# Binder notes: an antibody Fv against a DNA-binding HxlR family transcriptional regulator from *Crossiella*

Target sequence: MGNRIDWLGIYRTTRQLHTEWSTAVLAALYGGPLRYMVLRRTMQDGDLAQGKILHDSVLNKTLQILLSEGLIWRKDMTIGMQSIVCYGLTDTAVDLIDRLNTAVPRASERVAR

Starting design, an antibody Fv with heavy and light chains each numbered sequentially from 1: VH: QVQLLESGGGLVQPGRSLRLSCAASGFTINHYIMHWVRQPPGKGLEWVSGSYGYDGTTVYADSVKGRFTISRDSAKNSLHLQMNSLRVEDTALYYCAKESETLVDGYYDPEGLYIWGQGTMVTVSS VL: AIRMTQSPSSLSASVGDRVTITCRASQSIDDKLNWYQQKPGKAPNLLIYAATFLQSGVPSRFSGSGSGTDFTLTISSLQPEDFATYYCQQYNKSPLTFGGGTKVEIK

Predicted starting complex, target first:
């Protein structure tokens, strides 16, 4: 009754997480919404960059994919004369990350051979 | 069950300070855009301040800029409003409110203040 | 700051009446307008977002229209639970601003 594996759902989820920078976007936004420039800096300075350079074109493409999949939201705002764009996680993304975190073996559970 | 619960209001003299708190339950406050809105007795609603992100993006109404500070406390899952140099015209019921994501044209976008607390009353008088 | 002018400031109506409340922005706010209902002693309740979209759980007798500077909230057939104060609010530009409110009373 509820034991059938949703293979299509698993496939879609794992595909979303295999893009080069998608996980880094989600990780950077997990602490709360960020403006574009702060998001970009956080991703570039984070461990998931692994020394690679984050280009704006790649970030923008990654953001568009995550927006279309309903994992992040975007809010445009004007403060004085300045236009600012903020990104944040949707409830769907928060729930996904929390579930995946319980499934990933913790470093303390790995045993050296 | 999603709730917001304000506290910290009271009667104070002009020029003094108060710190309001808004405890969130049923959701993690850090993920959302949060606001303070006030309503003087018998009058309309006035937006006070918004916290748009953890990157320090905060905005204020001109009437409170420089005197009020909005902040978050991750450990307590709460929003705060530090109110300094209080004036009689700051007398109001102060609400905490959460933006909710809504679907517009196939994308999620936070639009309206969907979740409100009950408010905490601040009275500034001599 | 963008001024929001709401009219009328109050009105009297009977159950079953069609009620129209207007909101005018001092400059274009595109469709970035919310409508709220507030009953005495209660927090505001979101009715309409993005000028025309009905919030989940709001009765279909409520509708919103307009864009740019002129906006309208309509209640097609007023019910006893609709006697309240209604506020428009723009979110196009900081600072966010509310209209002055429209009190809907029993005639």
């Amino acid at each position: 009754m509820g034991n059938r594996i949703d293979w299509l759902g698993i496939y879609r989820t794992t595909r979303q997480l295999h893009t080069e920078w998608s996980t880094a976007v989600l990780a950077a936004l997990y602490g709360g919404p960020l403006r574009y420039m702060v998001l970009r800096r956080t991703m570039q300075d984070g461990d998931l960059a692994q020394g690679k350079i984050l280009h704006d074109s790649v970030l923008n493409k990654t953001l568009q994919i995550l927006l279309s999949e309903g994992l992040i939201w975007r809010k445009d705002m004007t403060i004085g004369m300045q236009s600012i764009v903020c990104y944040g996680l949707t409830d769907t993304a928060v729930d996904l990350i929390d579930r995946l975190n319980t499934a990933v073996p913790r470093a303390s559970e790995r045993v050296a051979r | 069950q999603v709730q917001l619960l304000e506290s910290g209001g009271g009667l104070v003299q002009p020029g003094r300070s108060l710190r309001l708190s808004c405890a969130a339950s049923g959701f993690t406050i850090n993920h959302y855009i949060m606001h303070w809105v006030r309503q003087p007795p018998g009058k309309g609603l006035e937006w006070v301040s918004g916290s748009y992100g953890y990157d320090g993006t905060t905005v204020y109404a001109d009437s409170v800029k420089g005197r009020f500070t909005i902040s978050r406390d991750s450990a307590k899952n709460s929003l705060h409003l530090q109110m300094n140099s209080l004036r009689v015209e700051d007398t109001a019921l102060y609400y905490c409110a959460k933006e909710s994501e809504t679907l517009v044209d196939g994308y999620y976008d936070p639009e309206g203040l969907y979740i409100w607390g009950q408010g905490t009353m601040v009275t500034v008088s001599s | 700051a963008i001024r929001m002018t709401q009219s009328p400031s109050s009105l009297s109506a009977s159950v079953g009446d069609r009620v129209t409340i207007t909101c005018r922005a001092s400059q274009s706010i595109d469709d970035k307008l919310n409508w709220y209902q507030q009953k005495p002693g209660k927090a505001p309740n979101l009715l309409i977002y993005a000028a025309t979209f009905l919030q989940s759980g709001v009765p279909s007798r409520f509708s919103g229209s307009g864009s740019g500077t002129d906006f309208t909230l309509t209640i097609s057939s007023l019910q006893p639970e609709d006697f309240a104060t209604y506020y428009c609010q723009q979110y196009n530009k900081s600072p966010l601003t509310f209209g002055g409110g429209t009190k809907v009373e029993i005639k």

Every structure here is modelled, and every effect comes from comparing the interface scores a structure prediction model gives to two designs; nothing has been measured.

## 1. Heavy Asp105Gly/Asp109Gln

The starting design is the first working design. Both changes fall in CDR-H3. Heavy Asp105 has no steady contact with the target, while heavy Asp109 only grazes the target's Trp73, Arg74 and Lys75. The mutant ranks higher and becomes the working design. Gly105 still touches nothing steadily, and Gln109 stays at the margin near Trp73 and Arg74. Nearby, the backbone of heavy Tyr108 now bonds to that of Arg74, while heavy Glu101 and Tyr107 each lose some packing. These contacts don't clearly explain the gain, since giving up a negative charge beside basic residues would not be expected to help by itself.

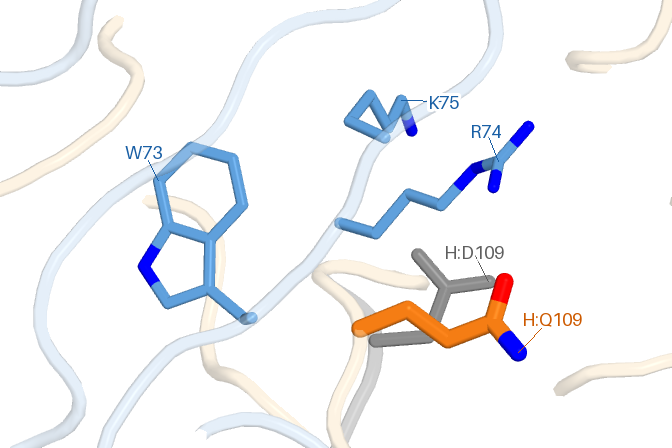
Heavy Asp109Gln near the target's Trp73, Arg74 and Lys75, with the old side chain in gray, the new one in orange and target residues in blue. Only one of the repeated predictions is pictured each time, with dashes for its possible hydrogen bonds; the text counts only contacts that most of the models share.

## 2. Heavy His31Arg/Glu99Phe/Glu101Trp

In CDR-H1, heavy His31 packs against the target's Tyr30 and Val94 and hydrogen-bonds to the backbone of Tyr30. In CDR-H3, heavy Glu99 forms a salt bridge with Lys75, and heavy Glu101 packs on Trp73 and Thr90 and bonds to the backbone of Asp91, despite sharing that residue's negative charge. This mutant is inferior by the score, so the working design stays. Arg31 keeps the old contacts and adds a bond to Tyr30, and Trp101 still packs on Trp73, but Phe99 has no steady partner. Losing the charge pairing with Lys75 is a likely cost, though the three changes can't be separated.

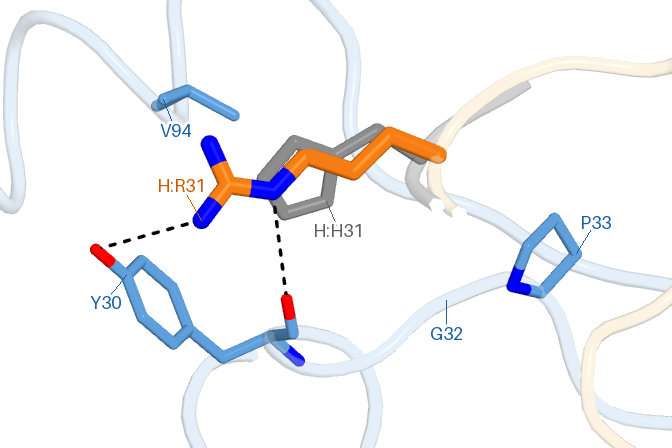
Heavy His31Arg beside the target's Tyr30, Gly32, Pro33 and Val94.

## 3. Heavy Tyr108Leu/light Ser94Glu

Heavy Tyr108, in CDR-H3, packs on the target's Gly70 and Thr90 and shares a backbone-to-backbone bond with Arg74. Light Ser94, in CDR-L3, pairs with Thr78 through backbone alone. The mutant scores about level with the working design, which is kept. Leu108 holds on to Thr90 only, while Glu94 keeps the backbone pairing, adds a side-chain bond to the backbone of Thr78 and packs on Met77. Gains at one site may offset losses at the other, but the pair doesn't show this directly.

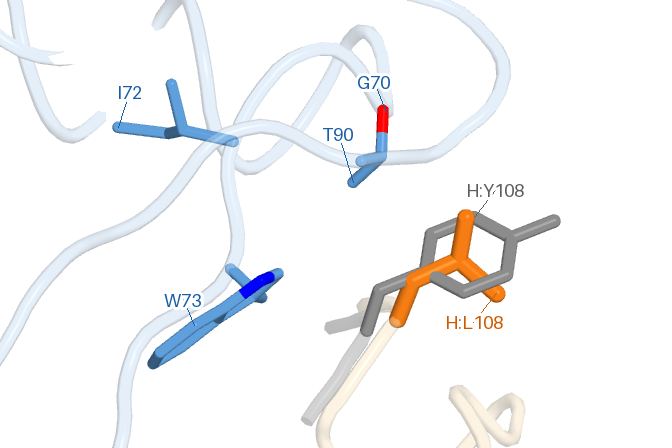
Heavy Tyr108Leu with the target's Gly70, Ile72, Trp73 and Thr90.

## 4. Heavy Asn30Ser/light Lys93Arg

Heavy Asn30, in CDR-H1, sits lightly against the target's Gly31, Gly32 and Pro33. Light Lys93, in CDR-L3, packs on Thr78. Together the changes are predicted to be harmless, neither better nor worse than the working design, which carries on unaltered. Ser30 has the same light contacts as before. Arg93 still packs on Thr78 and also hydrogen-bonds to the backbone of Gly80. Both swaps preserve the general character of the side chain, polar in one case and positively charged in the other, which may be why little moves.

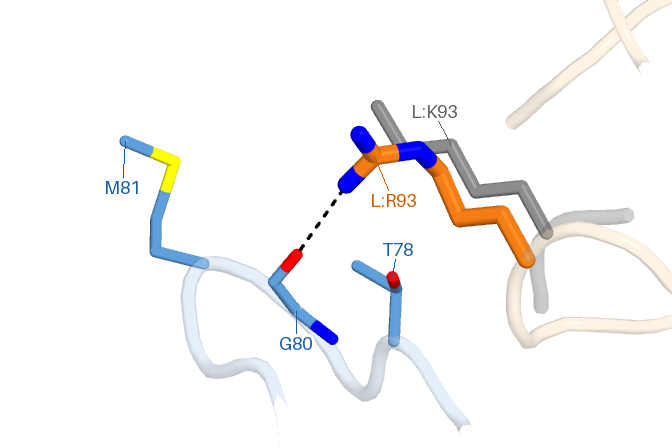
Light Lys93Arg near the target's Thr78, Gly80 and Met81.

## 5. Heavy Tyr54Ser/light Asn92Lys

Heavy Tyr54, in CDR-H2, lies over the target's Gly31 and Gly32 and pairs with Pro33, backbone to backbone. Light Asn92, in CDR-L3, comes only marginally close to Thr78. This mutant is predicted to bind more tightly and replaces the working design. Ser54 gives up the aromatic packing but retains the backbone pairing with Pro33. Lys92 is as marginal as Asn92 was, though its neighbor, light Lys93, now also packs on Gly80. The large ring at position 54 is evidently not needed in the model, but the contacts don't say which change brings the improvement.

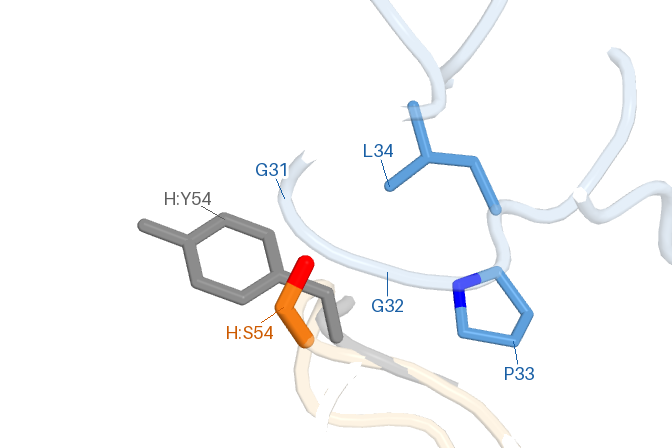
Heavy Tyr54Ser near the target's Gly31, Gly32, Pro33 and Leu34.

## 6. Heavy Val59Ser/Tyr108Gly

Heavy Val59, in CDR-H2, packs on the target's Ile79. Heavy Tyr108 now packs on Gly70, Trp73 and Thr90, with its backbone still paired to Arg74. By the score, this mutant and the working design are practically equal, and the latter is retained. Ser59 continues to pack on Ile79. Gly108 has only faint contacts left and no backbone pairing, and heavy Pro110 and light Lys93 each lose some packing. That so much contact can go at position 108 without a visible penalty suggests that the tyrosine ring contributes little to the prediction.

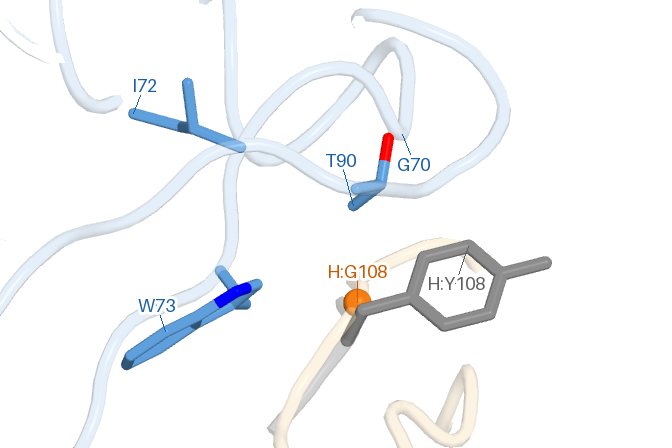
Heavy Tyr108Gly with the target's Gly70, Ile72, Trp73 and Thr90.

## 7. Heavy Asp55Arg/Thr57Lys/Glu99Phe

Two of these changes are in CDR-H2. Heavy Asp55 makes a salt bridge with the target's Arg35, bonds to that residue's backbone and packs on Leu34 and Val38, while heavy Thr57 hydrogen-bonds to Arg35. The third, in CDR-H3, removes heavy Glu99 and its salt bridge with Lys75. The mutant ranks far lower, and the working design stands. The model no longer places the binder with confidence, so no new contacts can be read. Charge offers a plausible reason: two positive side chains now face Arg35, and Lys75 loses its acidic partner.

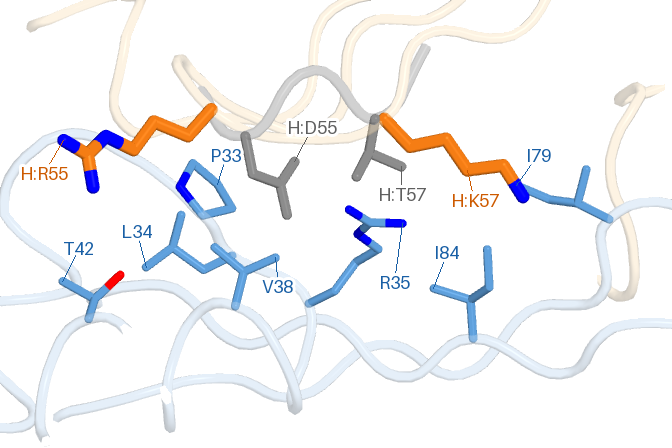
Heavy Asp55Arg and Thr57Lys, laid onto the earlier design's pose, near the target's Pro33, Leu34, Arg35, Val38, Thr42, Ile79 and Ile84.

## 8. Heavy His31Gly/Pro110Ala

Heavy His31 packs on the target's Tyr30 and Val94 and bonds to the backbone of Tyr30. Heavy Pro110, in CDR-H3, packs on Trp73 and Lys75, and its own backbone bonds to Lys75. The pair is predicted to be strongly harmful and is dropped. Gly31 keeps only a backbone bond, now to Trp73, and Ala110 has no steady contact. Heavy Asn30 moves into firmer contact with Gly31 and Gly32, but heavy Glu101 and Tyr107 lose ground. The loss of side-chain packing at both sites probably matters, in proportions this mutant can't reveal.

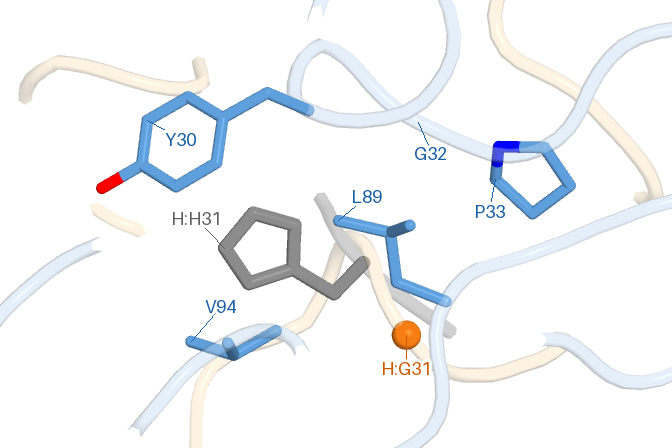
Heavy His31Gly near the target's Tyr30, Gly32, Pro33, Leu89 and Val94.

## 9. Heavy His31Lys/Asp55Gly

Heavy His31 has the Tyr30 and Val94 contacts already described, and heavy Asp55 has its salt bridge and backbone bond to the target's Arg35. With both replaced, the design is predicted to bind more weakly, and the working design remains in place. Lys31 reproduces the histidine's contacts. Gly55 merely brushes Leu34, and the backbone bonds of heavy Ser54 to Pro33 and heavy Pro110 to Lys75 also disappear. The missing negative charge opposite Arg35 is the likelier cause, though an effect from Lys31 isn't excluded.

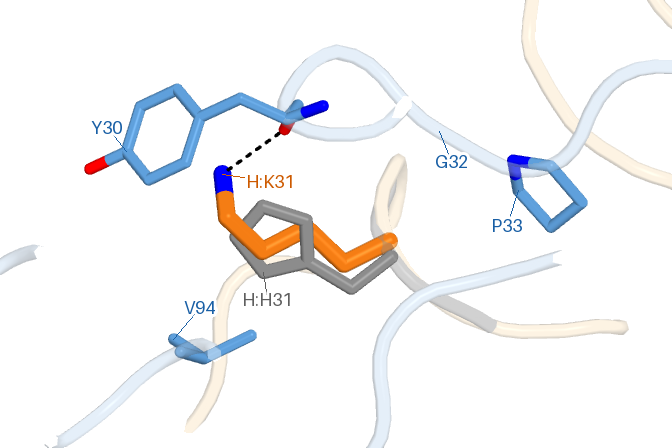
Heavy His31Lys beside the target's Tyr30, Gly32, Pro33 and Val94.

## 10. Heavy Tyr108Arg/Gln109Arg

These neighbors sit in CDR-H3. Heavy Tyr108 packs on the target's Gly70, Trp73 and Thr90 and pairs with Arg74 through backbone; heavy Gln109 lightly meets Trp73 and Arg74. The score hardly separates this mutant from the working design, which is kept. Arg108 has only loose contacts with Ile72, Trp73 and Thr90, and Arg109 is as marginal as the glutamine. Two added positive charges near Arg74 might be expected to hurt, but with such light contact their effect may be small.

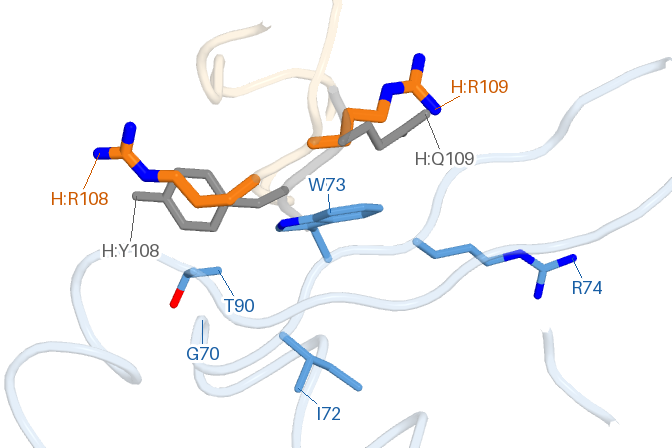
Heavy Tyr108Arg and Gln109Arg near the target's Gly70, Ile72, Trp73, Arg74 and Thr90.

## 11. Heavy Glu101Pro/Leu113Phe/light Lys93Arg

Heavy Glu101 packs on the target's Trp73 and Thr90 and bonds to the backbone of Asp91, with its like charge close by. Heavy Leu113, also in CDR-H3, has no steady target contact. Light Lys93 packs on Thr78 and Gly80. The mutant is superior by the score and becomes the working design. Pro101 keeps the Trp73 packing, Phe113 still has no steady contact, and Arg93 packs on Thr78 and bonds to the backbone of Gly80. Relief of the repulsion between Glu101 and Asp91 is one reasonable explanation, but the changes arrive together.

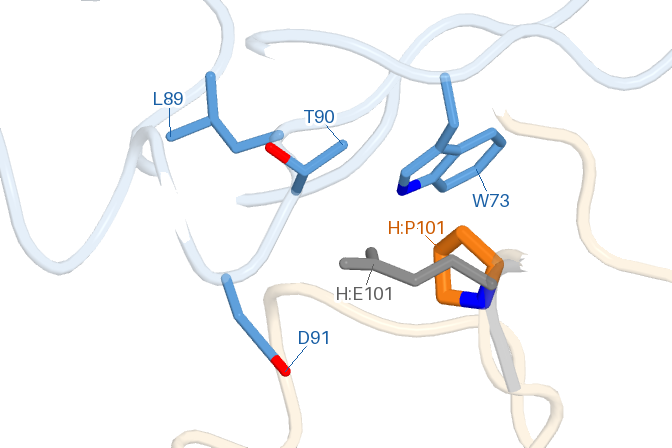
Heavy Glu101Pro with the target's Trp73, Leu89, Thr90 and Asp91.

## 12. Heavy Tyr32Gln/Gly53Leu

Heavy Tyr32, in CDR-H1, hydrogen-bonds to the target's Asp91. Heavy Gly53, in CDR-H2, lies lightly against Pro33. This mutant ranks lower, so neither change is carried forward. Gln32 keeps a bond to Asp91, and Leu53 packs on Pro33, Leu34, Arg35 and Cys86. Meanwhile, heavy Asp55 loses its packing on Leu34 and Val38 and its bond to the backbone of Arg35. The bulk of Leu53 may come at the expense of Asp55, a reminder that new contacts don't guarantee a better prediction.

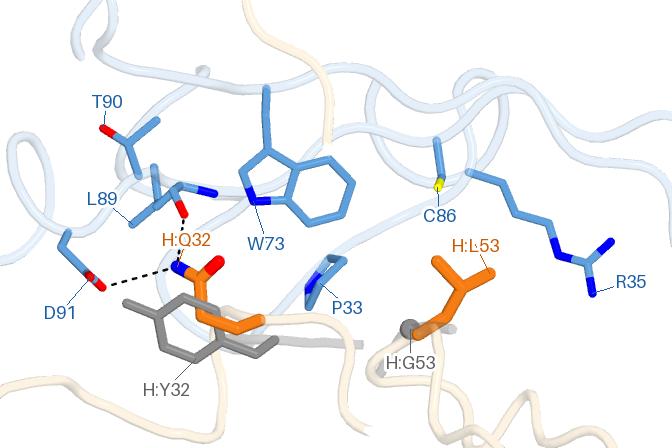
Heavy Gly53Leu and Tyr32Gln near the target's Pro33, Arg35, Trp73, Cys86, Leu89, Thr90 and Asp91.

## 13. Heavy Asn30Gly/Tyr108Asn

Heavy Asn30 rests lightly on the target's Gly31, Gly32 and Pro33, and heavy Tyr108 has its packing on Gly70, Trp73 and Thr90 plus the backbone pairing with Arg74. No real difference in predicted binding results, and the working design continues. Gly30 sits as lightly as asparagine did. Asn108 loses Gly70 but keeps the other contacts, and heavy Tyr32 again packs on Asp91. Since the old side chain at position 30 makes little contact, its removal plausibly costs little.

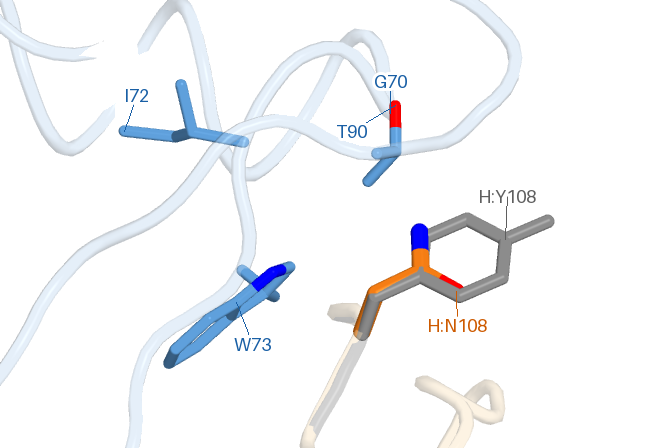
Heavy Tyr108Asn with the target's Gly70, Ile72, Trp73 and Thr90.

## 14. Heavy Asp55Glu/Glu99Phe/Pro101Glu

Heavy Asp55 holds the target's Arg35 by salt bridge and backbone bond, heavy Glu99 pairs with Lys75, and heavy Pro101 packs on Trp73. The mutant is predicted to bind much more weakly, and the working design is unchanged. Glu55 keeps its charge but only skims Leu34 and Val38, without the salt bridge. Phe99 packs on Lys75 but can't replace the ionic pairing, and Glu101 again places a negative charge near Asp91. Each of these could contribute, and the mutant doesn't rank them.

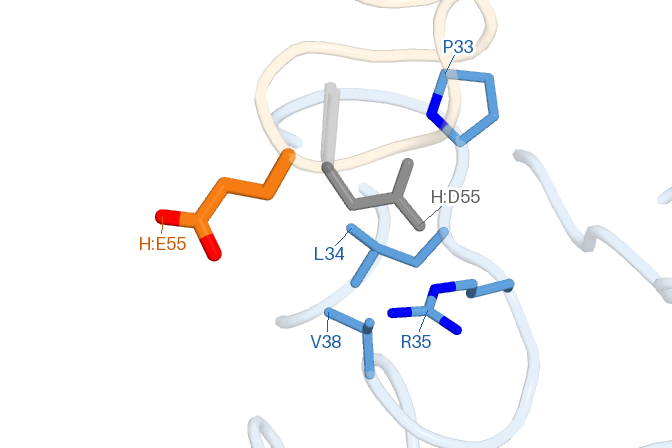
Heavy Asp55Glu near the target's Pro33, Leu34, Arg35 and Val38.

## 15. Heavy Val104Leu/Glu111Val

Both residues belong to CDR-H3, and neither heavy Val104 nor heavy Glu111 has a steady contact with the target. The changes are predicted to be helpful together, and the mutant becomes the working design. Leu104 remains free of steady contact, and Val111 only just reaches Lys75. The contacts don't account for the improvement; an effect within the loop itself is possible but not shown.

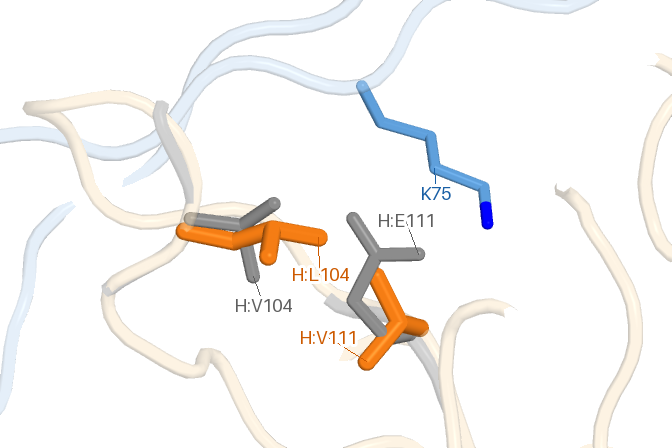
Heavy Glu111Val and Val104Leu, with the target's Lys75.

## 16. Heavy Asn30Ser/Gly53Ser

Heavy Asn30 and heavy Gly53 both make light contact around the target's Pro33, with Asn30 also near Gly31 and Gly32. The mutant is on a par with the working design, which is left as it is. Ser30 repeats the asparagine's contacts, and Ser53 now packs on Pro33, while heavy Asp55 loses its packing on Leu34. Such small side chains probably disturb this region little.

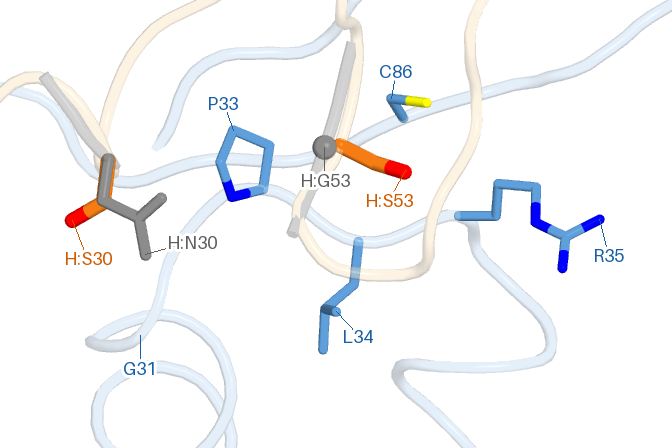
Heavy Asn30Ser and Gly53Ser near the target's Gly31, Pro33, Leu34, Arg35 and Cys86.

## The best design

The best design is the mutant from trial 15, predicted to be far superior to the start. It carries heavy Tyr54Ser/Glu101Pro/Val104Leu/Asp105Gly/Asp109Gln/Glu111Val/Leu113Phe and light Asn92Lys/Lys93Arg.

Final sequence: VH: QVQLLESGGGLVQPGRSLRLSCAASGFTINHYIMHWVRQPPGKGLEWVSGSYGSDGTTVYADSVKGRFTISRDSAKNSLHLQMNSLRVEDTALYYCAKESPTLLGGYYQPVGFYIWGQGTMVTVSS VL: AIRMTQSPSSLSASVGDRVTITCRASQSIDDKLNWYQQKPGKAPNLLIYAATFLQSGVPSRFSGSGSGTDFTLTISSLQPEDFATYYCQQYKRSPLTFGGGTKVEIK

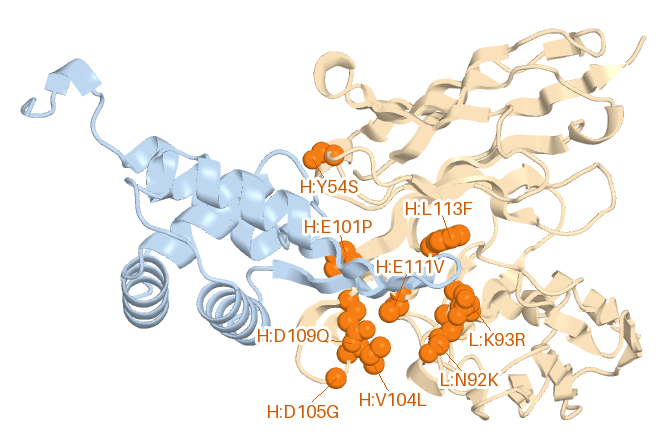
The whole final complex, with the target in pale blue, the binder in pale orange and the side chains that differ from the start as orange spheres.

## What this target wants from a binder

The predictions favor acidic side chains opposite the target's basic residues. Heavy Asp55 meets Arg35 and heavy Glu99 meets Lys75; every mutant that replaces either one ranks lower, although other changes always accompany them. At position 55 even glutamate appears in a losing combination, so aspartate is the safer choice.

Heavy His31 packs on Tyr30 and Val94, and heavy Pro110 on Trp73 and Lys75. Keeping both is favored, since shrinking them together is costly, but their separate shares are unknown. Near Asp91, a residue without negative charge looks preferable at heavy 101: proline features in a gain, and the return of glutamate in a loss, both in company.

Other positions are more forgiving. Heavy 108 accepts leucine, glycine, arginine or asparagine in mutants that hold level, and heavy 30 accepts serine or glycine. Small residues suit heavy 53 and 54, whereas leucine at 53 coincides with weaker Asp55 contacts. On the light chain, arginine at 93 is compatible with both level and improved results. Some gains come with changes in CDR-H3 that barely meet the target, so residues away from the contact surface also merit testing.

The main things to avoid are positive charge facing Arg35, loss of the acid facing Lys75, and bulk that disturbs Asp55.